# Side-chain requirements at the interface of a minibinder and deoxyribose-phosphate aldolase

The starting design is a 67-residue, three-helix minibinder that lays its third helix against deoxyribose-phosphate aldolase from Bacteroidota. All structures, and all gains, losses and ties in binding, are computed rather than measured.

Target sequence: MRTSLLLCVLALILTSCNNEPNYTAQEIIDKTIKVSGGELYKSAQITFNFRDNVYKSTRQCNKFMLERFATDSTGQITHDMLDNDGLMRLRDGKPDKVHDTLIAKISDGINSVHYFAHLPYGLNDASVNKELVEETSLKDTEYYKIKVWFNQDGGGTDYQDVYMYWINKKRFTIDYLAYTYEVNGGGIRFREAYNARTVNGLRFVDYKNYKPKTKDYSITTIDSLFKNNQLQLLSKIETEDVSVELLDKDC

Starting design: MELTPEQYRERFDKLLEAIDNVEPDKLSLDEQEETIDYYIEQGKADNETLQIIADLAMAVKIEKDLL

Backbone model:
Amino acid sequence: MRTSLLLCVLALILTSCNNEPNYTAQEIIDKTIKVSGGELYKSAQITFNFRDNVYKSTRQCNKFMLERFATDSTGQITHDMLDNDGLMRLRDGKPDKVHDTLIAKISDGINSVHYFAHLPYGLNDASVNKELVEETSLKDTEYYKIKVWFNQDGGGTDYQDVYMYWINKKRFTIDYLAYTYEVNGGGIRFREAYNARTVNGLRFVDYKNYKPKTKDYSITTIDSLFKNNQLQLLSKIETEDVSVELLDKDC
Amino acid sequence: MELTPEQYRERFDKLLEAIDNVEPDKLSLDEQEETIDYYIEQGKADNETLQIIADLAMAVKIEKDLL
């Protein structure tokens, strides 16, 4: 009876020692967020330029503010501020009204610029669903291929969009992403990360932005199109002059 | 082939309806920009309408830059 129990314990120990890593999609995303900055995202102010505008995000004590500063040809500054209470506007420091019909489109634009700049931070939001689809190779590097989609209540106007992430199996970095979109006539994009840098503990990348050469595309096969040179470079998505100020965690 | 004034009016009504209802927009960003430019060139809008057009033009430009 003791000898049989000892053999069972020894077999369990040996089985545990020989296990290969079988990460869930959630574990992969958690590791990706950790290597990109982890908890620092929750108490930071991040400022960057995208095209002609300045963007600033502030996160602290489970509150956020997403900002955009746009300067017109006359030098007038439009300052839009987005939080849980909605959209607020200043023009040259004075309150101004956004027409009700445009609030959603303007808010979505501000949110989208910040969202992509802060990836992978948003991937653990409560509305986010994740599935490990497969493991695959791109440019001689091995990836976890993770599908992401959103709950209807938490997804806003873009809740039907589907995302795919290629996460480096060694580094746990997002080296590629793709997404479908339904607004603006619909379509798909594939992005290749480059120019990775760390600013005060947070990781940022730029993207080469591709679209299919033809209408024969799918979110599940877009990486095959990339491998076969069936995508065309559309633009570069660059976050310039990134500045990070870490904030006090005490609330 | 250039669109007729009636065709531009149809596109503009679709764009405003989509925005007002928070629905997926059926027009491409290029079609939205073309329609906005058409109305800017007409030069017949009052100040409130010009503000809506200016905000919409900036929103479309930002989406084109990101998308």

Along binder helix 3, D55, K61, E63 and D65 form salt bridges, while L56 and A59 rest on the target helix bearing L102 and K105. Binder L66 sits among target F50, S112, V113 and F116, and the terminal L67 meets target Y179 and Y181. Helix 1 also touches the target helix, and the following binder loop forms backbone hydrogen bonds with target N184 and G185. Each mutant is compared with its parent, the best design so far, and every swap is in the binder.

## Flanks of the target helix

The first swap, E63K, reverses the charge of a helix 3 residue paired with target K105. The mutant's affinity is estimated to be close to the parent's, and E63 stays. The lysine forms a salt bridge with target D108 and a hydrogen bond with target S112, which may offset the lost pairing.

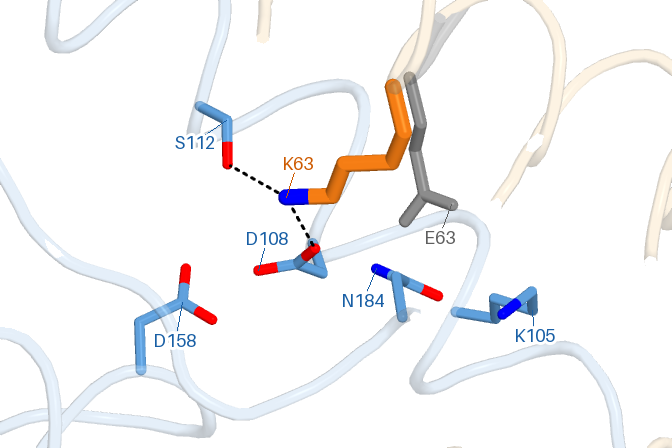
E63K, with the old side chain in gray, the new one in orange, and target K105, D108, S112, D158 and N184 in blue. Dashes in these pictures mark polar contacts in a single prediction; a bond that most other predictions lack is treated as absent in the text.

V22R replaces a valine in the loop after helix 1 that only grazes target T157. With this swap, the binder's predicted hold tightens greatly, and the mutant becomes the parent. The arginine lies against target A104, and binder E48 and L29 gain hydrogen bonds to target H99 and N184, respectively. Binder D25 and Q32 lose hydrogen bonds to the target's N184 loop, so the benefit may reflect a wider resettling.

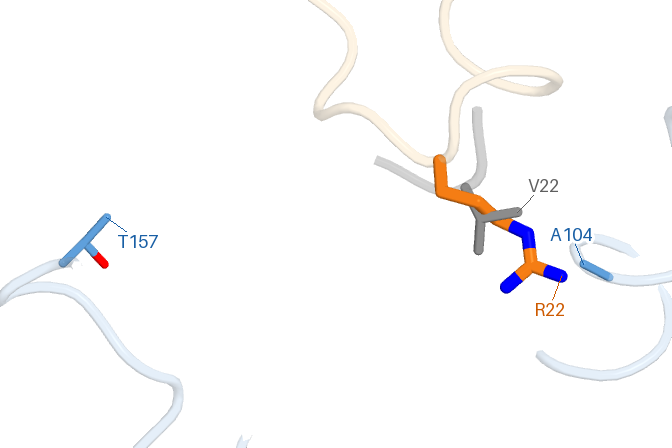
V22R beside target A104 and T157.

## Binder helices 2 and 3

E48I removes a helix 3 glutamate that touches and hydrogen-bonds to target H99. Modelled binding after the swap is far worse than the parent's. The isoleucine hardly reaches the histidine, and a branched hydrocarbon may be ill suited to this apparently exposed position.

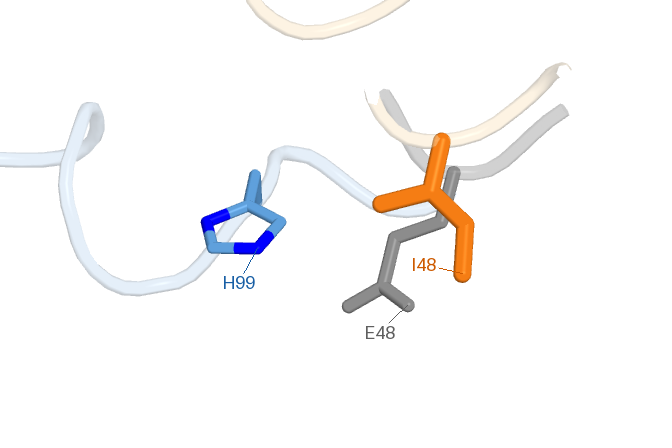
E48I beside target H99.

L29Y puts an aromatic ring on helix 2, where leucine rests against target N184 and shares a backbone hydrogen bond with it. Here, predicted binding gets much worse. Tyrosine keeps both interactions, but binder I19 loses target T101 and binder L56 loses target L102. The larger ring may tilt the binder away from the target helix.

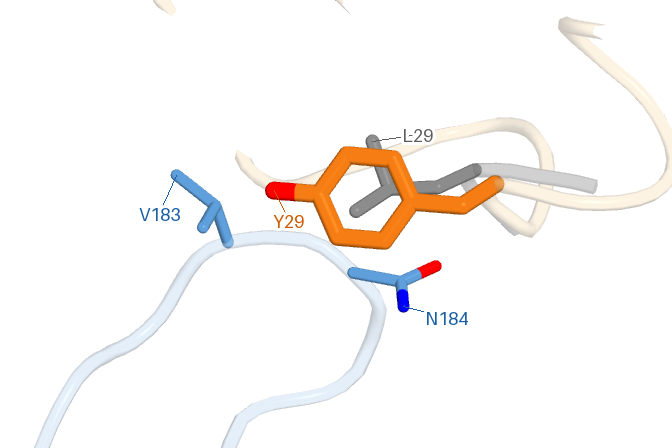
L29Y with target V183 and N184.

L56I changes only the branching of a helix 3 side chain seated on target L102. Computed affinity is severely compromised. Isoleucine still meets that leucine, while binder E48 loses its contacts with target H99. Branching near the backbone may disturb the helix's seating, although the contacts do not explain so large a penalty.

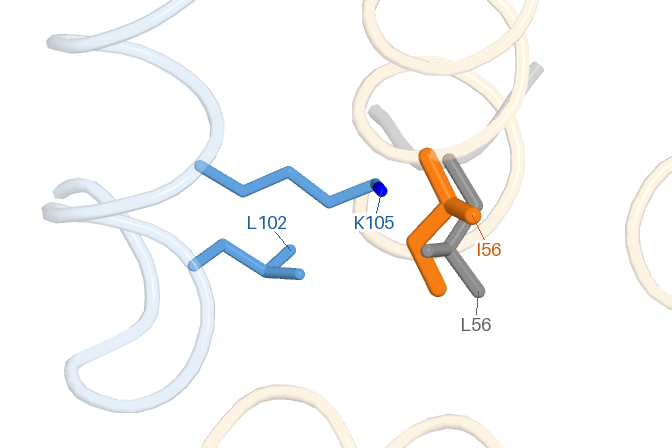
L56I with target L102 and K105.

D55L takes the charge from the adjacent residue, which pairs with target R89 and touches target L102 and I106. This mutant's affinity is estimated to be lower than the parent's. Leucine settles against target V98, H99 and L102, and hydrogen bonds rearrange around the binder loop. These contacts apparently fail to repay the lost salt bridge.

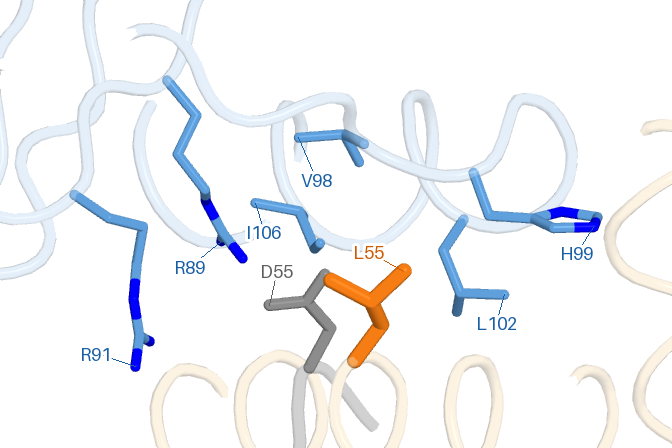
D55L among target R89, R91, V98, H99, L102 and I106.

E48P returns to the glutamate bonded to target H99. With proline there, the modelled hold loosens sharply. No reliable bound arrangement emerges, so new contacts cannot be assigned. Proline lacks both a polar side chain and an amide hydrogen, and it may distort this part of helix 3.

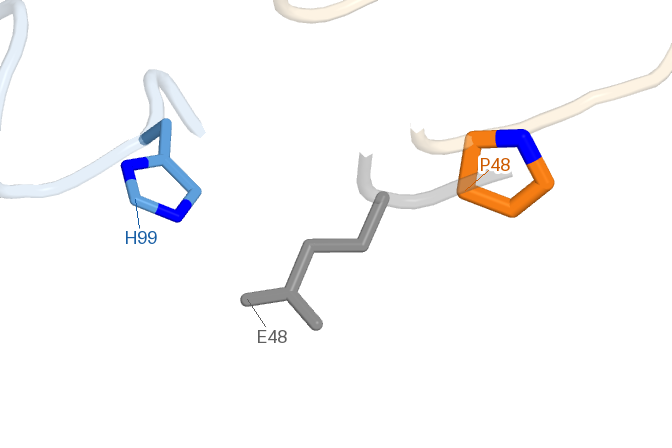
E48P with target H99.

L56K introduces a charge where leucine lies on target L102. Binding is predicted to be far worse than that of the parent, which still carries V22R alone. The mutant cannot be placed with confidence. Together with L56I, the result suggests that this site needs both the shape and the hydrophobicity of leucine.

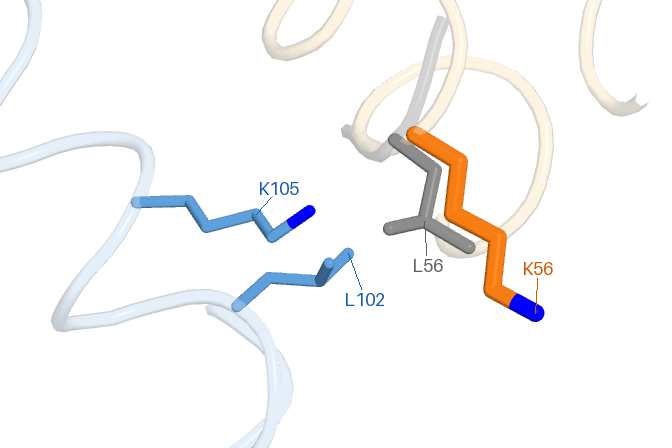
L56K with target L102 and K105.

## The binder loop and the interface rim

P24F replaces a loop proline that has no lasting contact with the target. In this case, predicted binding gets much better, and the double mutant becomes the parent. The phenylalanine lies against target K105, binder R22 gains a salt bridge to target D108, and binder D25 pairs with target K105 and touches target V183. Some contacts lapse, including the hydrogen bond from binder E48 to target H99. The ring's packing and the release of proline's constraint may together seat the loop more favorably.

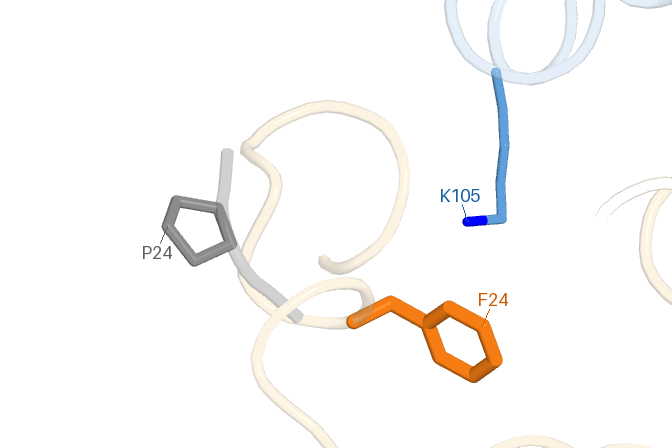
P24F beside target K105, with the old binder laid onto the new pose.

R22K keeps the positive charge of the loop residue now paired with target D108. Estimated affinity is essentially unaltered, and R22 is retained. The lysine loses the salt bridge and merely brushes target A104 and T157. A long, basic side chain may therefore matter more than that particular pairing.

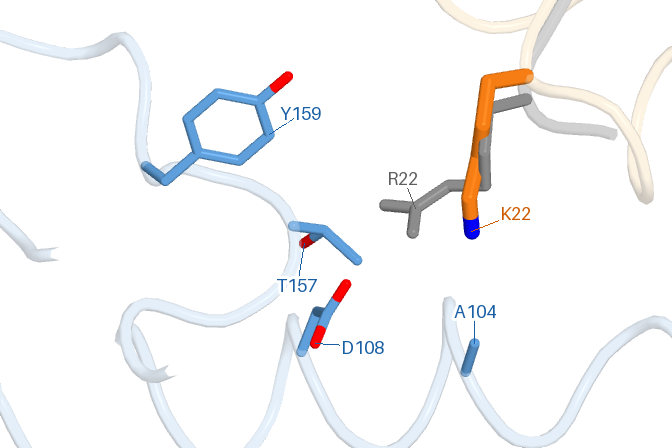
R22K among target A104, D108, T157 and Y159.

Q32L replaces a helix 2 glutamine that hydrogen-bonds to target N184 in this parent. The mutant's affinity is estimated to be far lower. Leucine finds no stable partner, the salt bridges of binder R22 and D25 disappear, and binder R22 and F24 pick up target T101 and L102, respectively. The glutamine probably helps hold the loop in register.

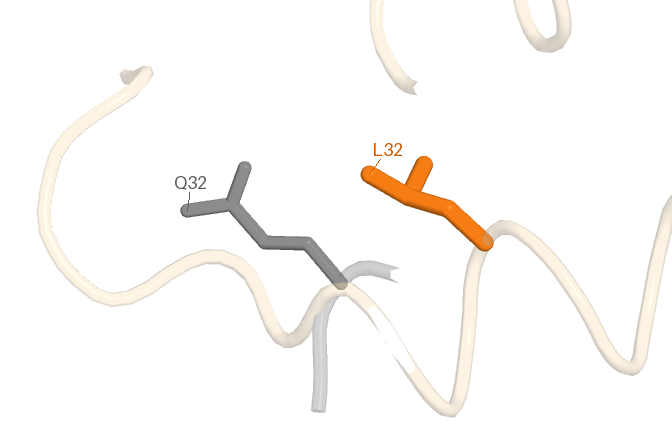
Q32L, with the old binder laid onto the new pose and no target residue near enough to draw.

E48K reverses the charge of the helix 3 glutamate, which now only skims target H99. The predicted hold is about unchanged, and the parent stands. Lysine makes no persistent target contact, while binder I62 gains target G109 and binder L27 loses its backbone bond to target G185. The position may simply prefer a polar, helix-compatible residue, although isoleucine and proline were tested in a different parent.

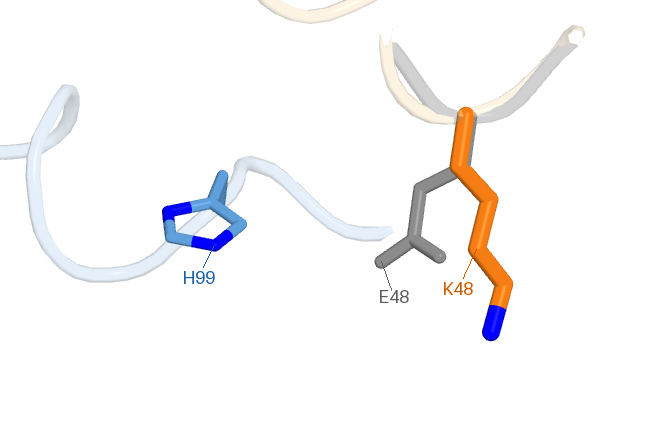
E48K with target H99.

F24L substitutes a smaller, aliphatic side chain for the ring lying on target K105. Computed binding after this swap is far worse than the parent's. Leucine fails to stay in contact, and the losses elsewhere include binder R22's bridge to target D108 and binder K26's backbone bond to target G185. Removing proline thus seems insufficient, which points to the ring itself as the loop's support.

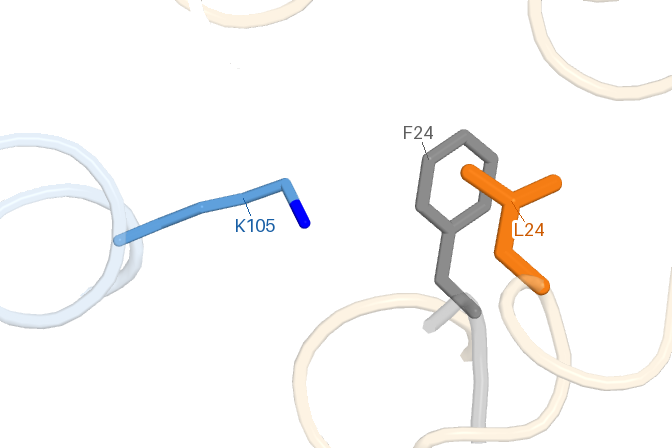
F24L beside target K105.

## Around the target's N184 loop and N53 strand

S28T adds a methyl group to a loop serine at the fringe of target N184 and G185. Predicted binding stays about where it was, and the swap is not carried forward. Threonine touches the same residues just as lightly, so the methyl probably has little to engage.

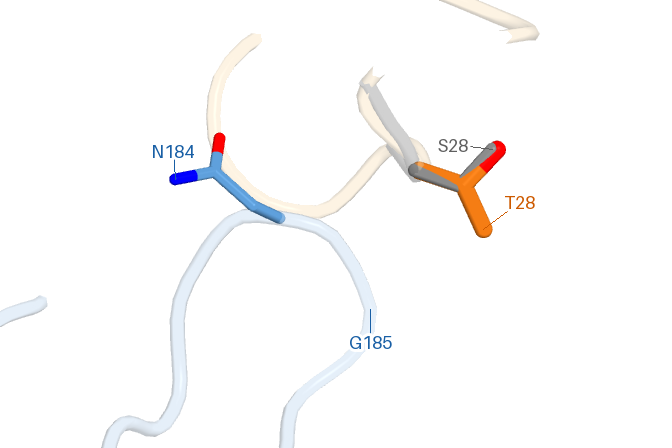
S28T with target N184 and G185.

E63D shortens the helix 3 glutamate, which now rests on target N184 and hydrogen-bonds to it. Expected affinity is largely unaltered, so E63 remains. Aspartate keeps the hydrogen bond, although binder R22 and K26 lose their bonds to target D108 and G185, respectively. Both bonds also vanish in F24L, so their loss alone is unlikely to explain that mutant's decline.

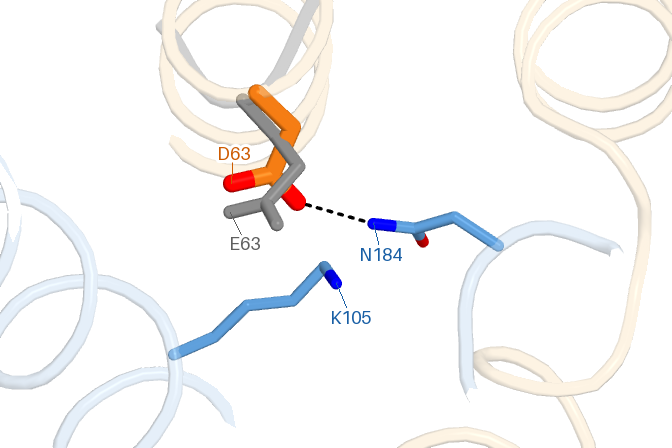
E63D with target K105 and N184.

M58Q places an amide on helix 3, where methionine makes only glancing contact with target N53 and A70. The mutant's affinity is estimated to be near the parent's, and M58 is kept. Glutamine grazes the same pair and target R68, while binder R22 gains contact with target T157. Position 58 appears too peripheral for this swap to matter.

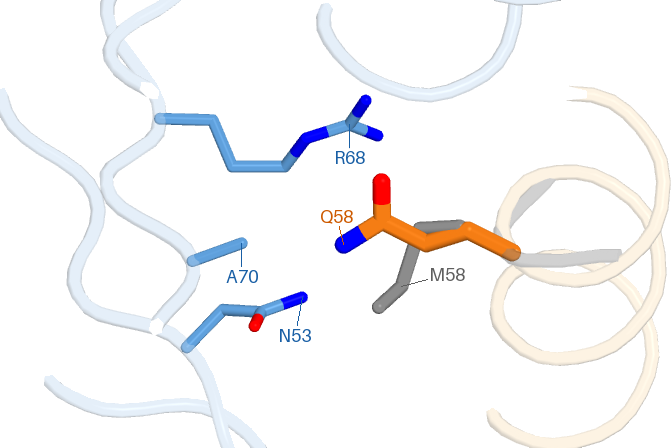
M58Q with target N53, R68 and A70.

## The interface as a whole

The best design carries V22R and P24F. It has a confidently modelled interface and is predicted to bind far better than the start.

Final design: MELTPEQYRERFDKLLEAIDNREFDKLSLDEQEETIDYYIEQGKADNETLQIIADLAMAVKIEKDLL

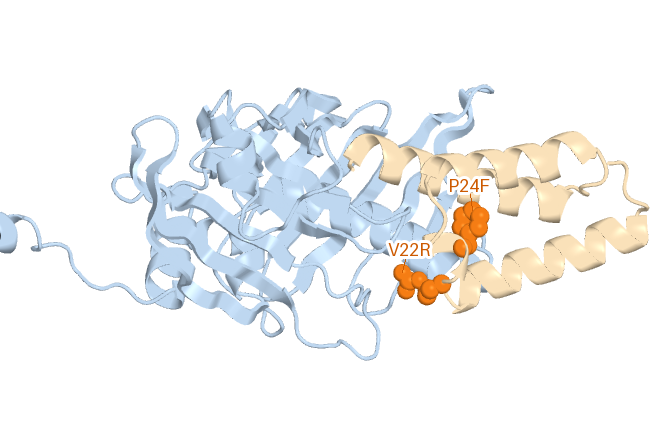
The final complex, with the target in pale blue, the binder in pale orange, and the side chains changed by V22R and P24F as orange spheres.

The predictions favor a binder that engages this target through both helix 3 and the loop after helix 1. On the helix, they prefer aspartate at 55, facing target R89 and R91, and leucine at 56, against target L102 and K105. Binder L66 and L67 occupy a patch rich in aromatic residues, though no swap tests them. In the loop, the models favor a long, basic residue at 22 and an aromatic ring at 24 against target K105, supported by a helix 2 glutamine at 32 that bonds to target N184.

Binder positions 28, 58 and 63 tolerate the polar alternatives tried, and 48 accepts either charge in the final background. The predictions argue against isoleucine or proline at 48, tyrosine at 29, isoleucine or lysine at 56, and leucine at 24, 32 or 55.